Target, the HicB protein from Gammaproteobacteria (possibly a single domain of it): MKYKGYEAVIKFDENDDCLIGKVINIEAPTAIVFEAQSVAKLKTEFHAMIDFYLQICKEKNINPKKPMSGKMTIRMSSETHANLLATAHTQGMSANKFINNAIEQRLQS

Starting nanobody: DVQLVESGGGLVHPGGSLRLSCAASGRTFSIKTMGWFRQAPGKDREFVAAIFVRHGITYYADSVQGRFTISRDNDKNSVYLQMNSLKPEDTAVYYCAALKRPIFLDNLAAYDYWGRGTQVTVSS

A model of the two together, with the target as the first chain:
Amino acid sequence: MKYKGYEAVIKFDENDDCLIGKVINIEAPTAIVFEAQSVAKLKTEFHAMIDFYLQICKEKNINPKKPMSGKMTIRMSSETHANLLATAHTQGMSANKFINNAIEQRLQS
Amino acid sequence: DVQLVESGGGLVHPGGSLRLSCAASGRTFSIKTMGWFRQAPGKDREFVAAIFVRHGITYYADSVQGRFTISRDNDKNSVYLQMNSLKPEDTAVYYCAALKRPIFLDNLAAYDYWGRGTQVTVSS
């Protein structure tokens, strides 16, 4: 589920018979977790928790951590850049796809 | 309307263990999240660990992950911080904090209630 750019995943907790939501696209160590007994209430709680987070930041003059967009700029050597483009072309994929595959493989460990 | 009282601090050698307690009193049914922060001399207060009191879901700062364990006893309205493999850099005043919302935030400003703190000193 999404709200104001923040994304949450939902898990059923058998031990307490509830639904638990966790925001997945906020920079660590900040974590936003919420709970409810139904999907409808969980969505309401999600919106309330995001609005609460933003309100506390505003009241305390704290810059809220923005939801991660999936976009970033990286800087690399000319040699690495050339090797990246050449290797991606040889494998028949875009540079973007090649980079994402490499990142995902690294994050699996 | 909620009071938090920490206990269990003290002096310990590196590699040793301590168990901190935080007892809540007053309108404790309103508390949904409890946690520990710490403040070393000359440093800002920082997050250590938190727990959702109903569900027992826990969160830890990276610096204490694997060494510290937060737990709860809802019958006693208390939370505990088991601190193992203590290092000199763990020396600080440890504060209990509480929130009335079922949310976890590592930001000090989000917490409604604070204890007075208990000193932990790790020294040879």

The site on HicB combined a strand running through A31, I32 and V33, the loop before it at P29, and a helical face bearing M49, F52, Y53, I56 and K60. The nanobody's CDR2 loop lay against V33, I20 and the acidic D16 and E35, while CDR3 spanned strand and helix. Numbering is sequential along each chain, not by an antibody scheme, and edits always refer to the binder. Every structure and outcome here was computed, and none rests on a binding measurement.

The first step, H55→K in CDR2, left predicted affinity about the same. Histidine had touched the target's D16, C18 and E35, hydrogen bonding to E35. Lysine stayed against both acids but lost that bond and C18. A positive charge here brought no evident benefit, and the starting design remained the running best.

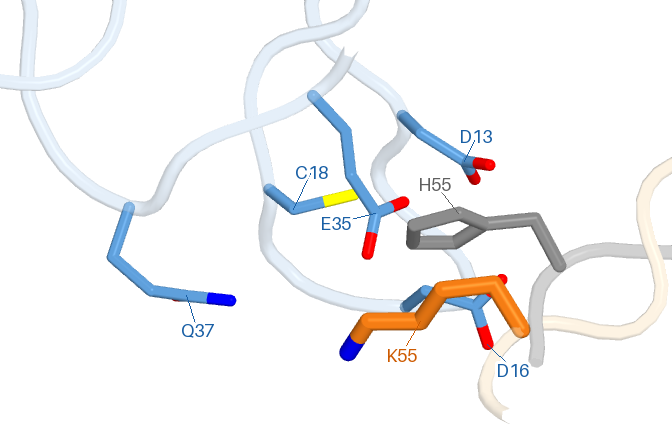
H55→K near the target's D16, C18 and E35, with the old side chain gray, the new one orange and target residues blue. These views use one predicted model apiece and draw its polar contacts as dashes; some don't hold up in repeat predictions, and the text doesn't count them.

With F104→V in CDR3, predicted affinity was higher. Phenylalanine had simply rested on the target's A31, whereas valine also formed a backbone-to-backbone hydrogen bond with it. The binder's F47 reached target P29 and its D106 gained a salt bridge to K65, although its I103 left target F52. The smaller side chain probably let the loop settle against the strand. This became the running best.

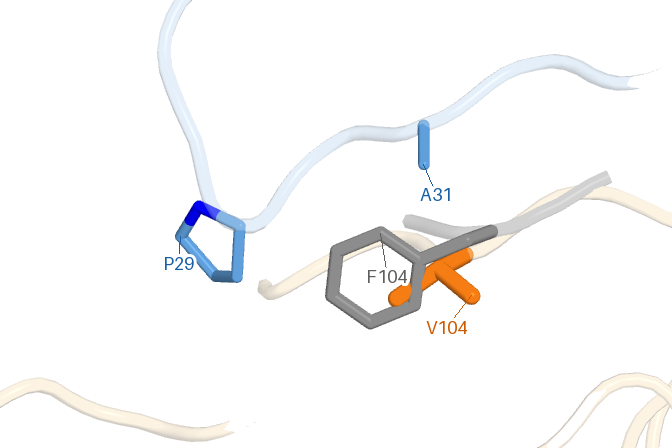
F104→V beside the target's P29 and A31, with the old binder laid onto the new pose.

I103→D + D106→N + A109→K was predicted to be severely damaging. The isoleucine had sat against the target's I32 and Y53, the aspartate had paired with K65, and the alanine had grazed K60 and I62. No reliable bound pose emerged. Putting a charge in a greasy patch and removing a salt bridge are both plausible causes, but the edits were not separated.

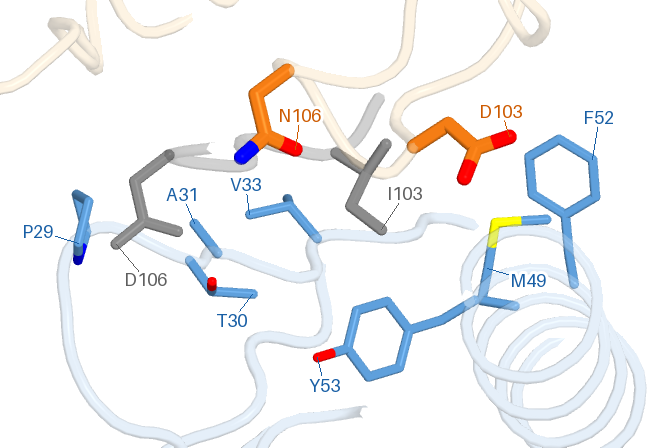
I103→D and D106→N, with the target's P29, M49, F52 and Y53.

P102→N was predicted to be tolerated, without a gain that would carry it forward. Asparagine kept proline's backbone hydrogen bond to the target's V33 and leaned on V33 instead of M49. A main-chain bond can survive a change of side chain, which may explain the indifference.

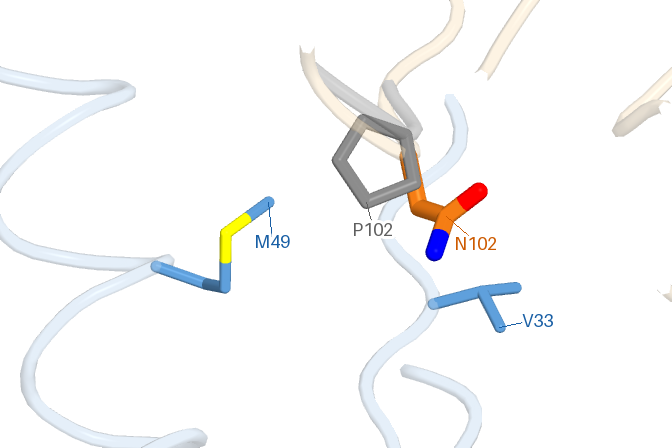
P102→N next to the target's V33 and M49.

R101→Y made little difference to predicted affinity. Tyrosine lay on the target's F52 as arginine had, and the binder's I103 picked up M49 and F52. Those added contacts did not displace the running best.

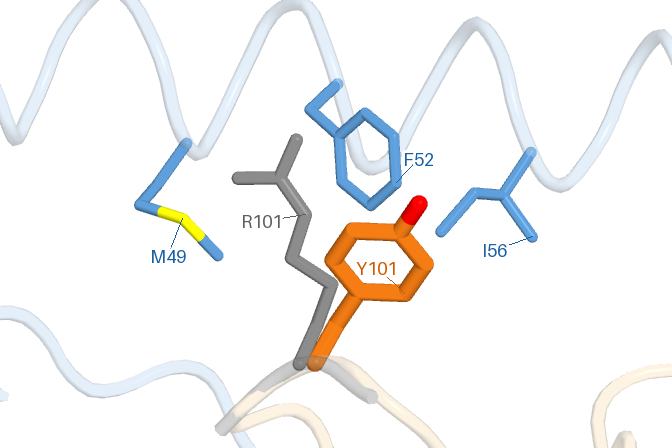
R101→Y by the target's M49, F52 and I56.

Predicted affinity also held level with A110→Q. Alanine had only brushed the target's I56, while the longer glutamine reached I62. Its polar amide may have been an indifferent partner for that hydrocarbon surface, and alanine stayed.

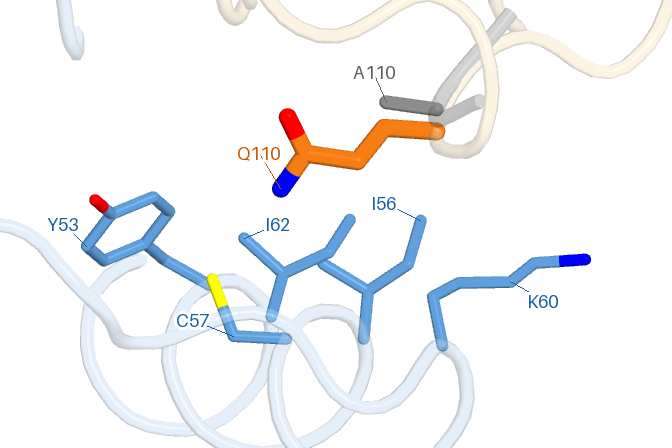
A110→Q among the target's I56, K60 and I62.

For L105→H + D106→E + A110→R, predicted affinity was lower. Binder L105 had rested on the target's Y53, D106 had engaged P29 and K65, and A110 had skimmed I56. The variant could not be placed on HicB with confidence, so its contacts were unknown and no single edit could be blamed.

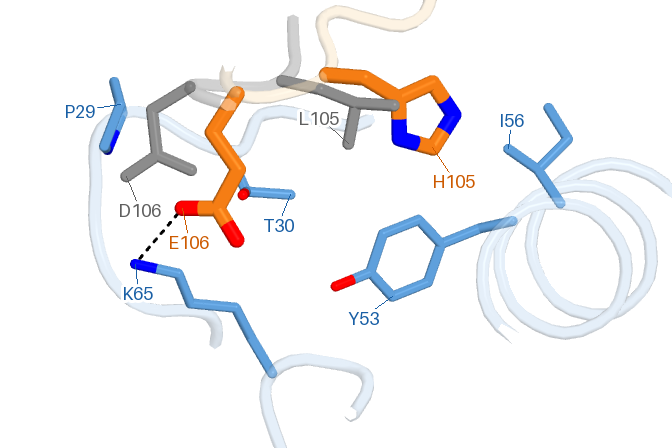
D106→E and L105→H, with the target's P29, Y53 and K65.

V104→F + N107→K + A110→E gave a much lower predicted affinity. It replaced the valine on the target's A31 and put charges where the binder had met I62 and I56. Either bulk at the strand or charge on a nonpolar surface could have hurt, but there was no dependable pose to tell them apart.

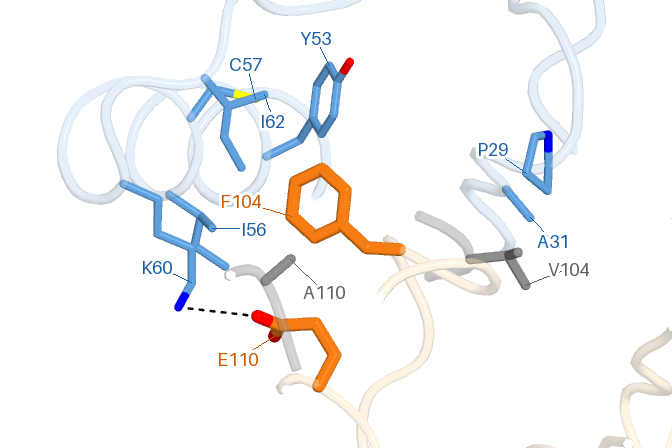
V104→F and A110→E, with the target's A31, I56 and I62.

A110→L was predicted to be advantageous. Where alanine had hardly reached the target's I56, leucine nestled against I56, K60 and I62. Since glutamine had brought no gain, the benefit probably came from a branched, nonpolar side chain covering the two isoleucines, more than from length alone. Leucine joined V104 in the running best.

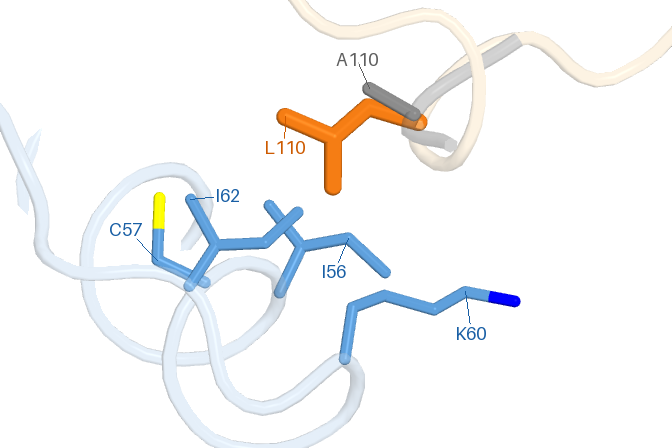
A110→L among the target's I56, K60 and I62.

Next door, A109→G was neutral for predicted affinity. Alanine had made glancing contact with the target's K60 and I62, and glycine kept only a trace with K60. The methyl group apparently contributed little, and the edit was not adopted.

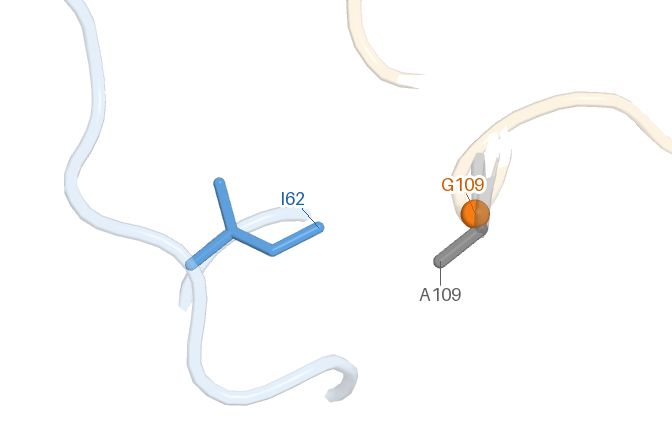
A109→G near the target's I62.

Predicted affinity fell steeply with V104→R. Valine had held the target's A31 through both backbone and side chain, but arginine yielded no credible complex. A long, charged residue seemed ill suited to such a close approach to the strand.

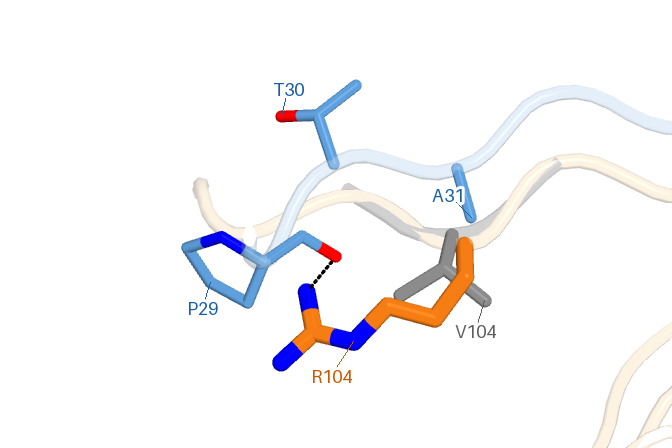
V104→R by the target's P29, T30 and A31.

V104→F, this time alone, was predicted to be damaging. The ring still touched the target's A31, but the backbone hydrogen bond disappeared, as did the one between binder P102 and target V33. Binder F47 lost P29, and I103 traded Y53 for M49. This mirrored the second step and suggested that the ring pushed CDR3 off the strand.

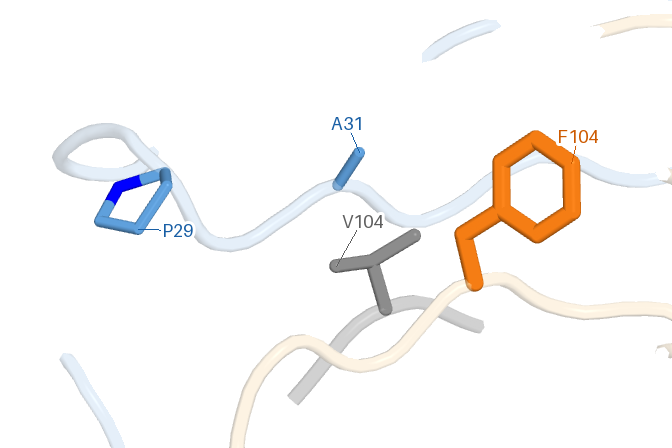
V104→F beside the target's P29 and A31.

With Y59→M + P102→N + L105→S, predicted affinity was much higher. In CDR2, methionine gave up tyrosine's hydrogen bond to the target's K22 and spread across A28, P29 and A31, a largely nonpolar stretch suited to its flexible chain. Asparagine kept the backbone bond to V33, while serine left Y53 and just grazed T30. Binder I103 moved from I32 onto M49 and F52, H55 lost a hydrogen bond to D16, and V104 stopped packing against A31.

P102→N had been neutral alone in an earlier background, which hinted at the other edits or the combination, but neither was isolated. All three entered the running best.

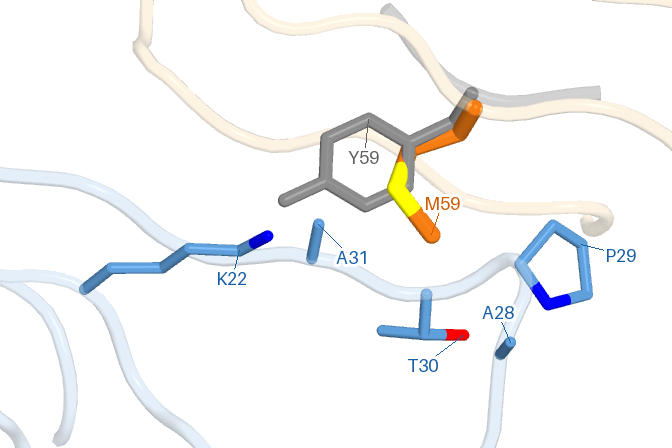
Y59→M with the target's K22, A28, P29 and A31.

N102→L + V104→F + L108→P was predicted to be heavily damaging. The backbone bonds to the target's V33 and A31 survived, and position 108 had no lasting target contact before or after. Binder H55 lost its packing on E35, and M59 left A31. Phenylalanine was already suspect and proline may have strained the loop, but the contacts did not account for so large a drop.

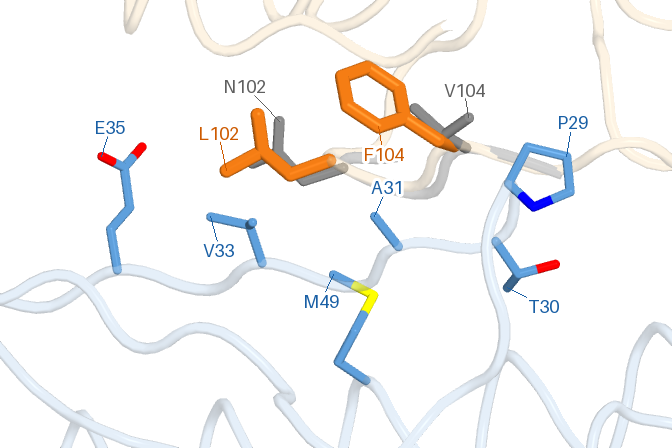
N102→L and V104→F along the target's A31, V33 and E35.

The binder's F52→V was predicted to be tolerated. Its ring had covered the target's A31 and V33, whereas valine scarcely reached V33. New contacts from binder R54 to D16, I57 to K22 and V104 to A31 may have compensated. The running best kept phenylalanine.

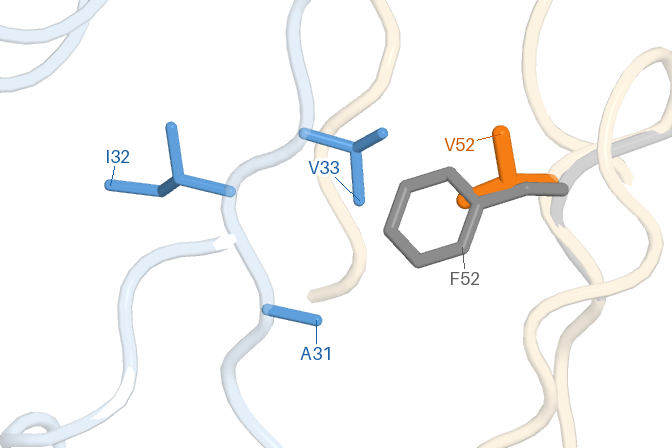
The binder's F52→V over the target's A31, I32 and V33.

Reversing a charge with R101→E left predicted affinity essentially unchanged. Glutamate also rested on the target's F52, and binder A109 gained a backbone hydrogen bond to K60. With arginine, tyrosine and glutamate all faring alike, charge seemed unimportant here, and arginine stayed.

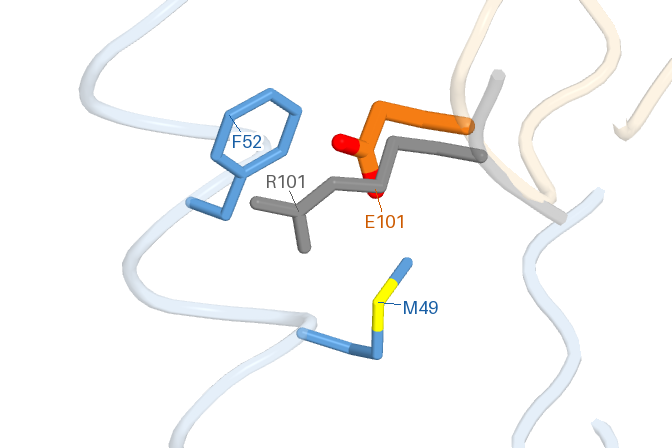
R101→E near the target's M49 and F52.

Predicted affinity was lower for F52→I + R54→G + H55→S in CDR2. Isoleucine kept the target's V33 but not A31. Glycine gave up arginine's salt bridges to D16 and E35, and serine lost histidine's hydrogen bond to E35. Binder I57 and V104 gained contacts with K22 and A31. Other edits at 52 and 55 had been tolerated singly, so losing the grip on the acids was a likely but unproven cause.

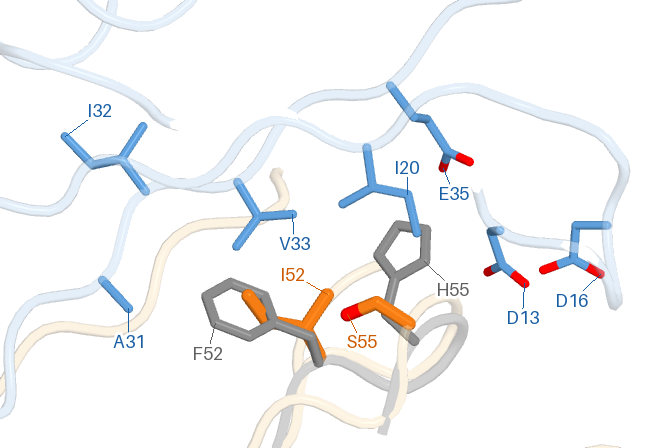
H55→S and F52→I, with the target's D16, I20, V33 and E35.

V104→Y brought a sharp fall in predicted affinity. Tyrosine kept the backbone bond to the target's A31 and packed against it, while binder S105 and A109 added hydrogen bonds to T30 and K60. These contacts did not explain the loss, though it matched the poor showing of other large residues here.

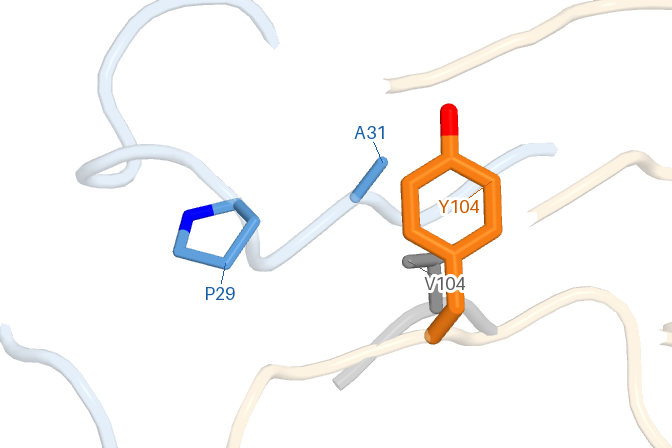
V104→Y beside the target's P29 and A31.

V104→A + N107→T + L110→M was predicted to be damaging. Alanine retained the backbone bond to the target's A31, and threonine stayed on I62. Methionine kept I62, exchanged I56 for Y53 and made a backbone hydrogen bond to K60, which also gained a hydrogen bond from binder A109 and a salt bridge from D112. Losing the branched side chains at 104 and 110 may have outweighed these additions, but the causes were not separated.

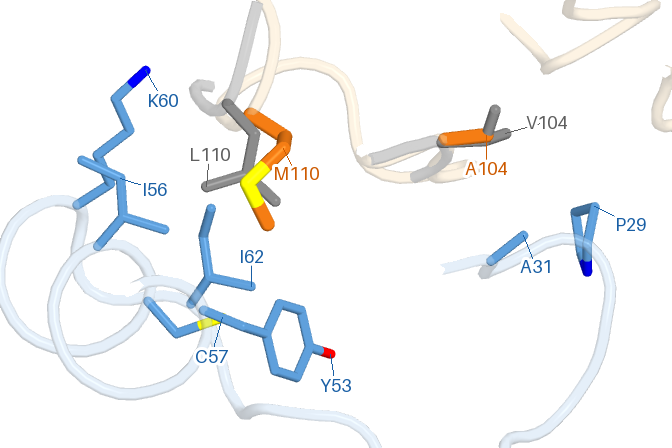
L110→M and V104→A, with the target's A31, Y53, I56 and I62.

The best design overall carried Y59→M + P102→N + F104→V + L105→S + A110→L. Its interface was modelled with confidence, and its predicted affinity was much higher than that of the starting nanobody.

Final sequence: DVQLVESGGGLVHPGGSLRLSCAASGRTFSIKTMGWFRQAPGKDREFVAAIFVRHGITMYADSVQGRFTISRDNDKNSVYLQMNSLKPEDTAVYYCAALKRNIVSDNLALYDYWGRGTQVTVSS

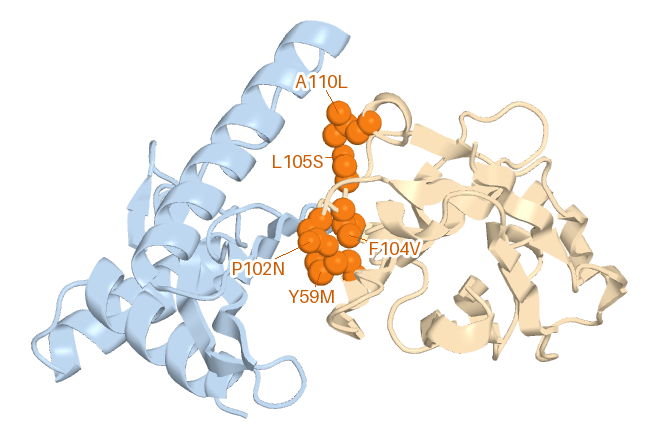
The whole final complex, with HicB pale blue, the nanobody pale orange and the side chains that differ from the start as orange spheres.

The predictions favored a CDR3 lying close along HicB's strand, with backbone hydrogen bonds from binder 102 to V33 and from 104 to A31. Compact valine suited 104 best. Nonpolar side chains met the helical face, with binder I103 on the target's M49, F52 and Y53, and L110 on I56 and I62. In CDR2, R54 and H55 supplied polar partners for the target's D16 and E35. Methionine at 59 and serine at 105 were favored as part of a set, while positions 52, 101 and 109 each accepted substitutions.

The clearest thing to avoid was a large side chain at 104, whether phenylalanine, tyrosine or arginine. On the weaker evidence of combined edits, the predictions also argued against charges at 103 or 110, and against stripping CDR2 of its partners for the target's acidic patch.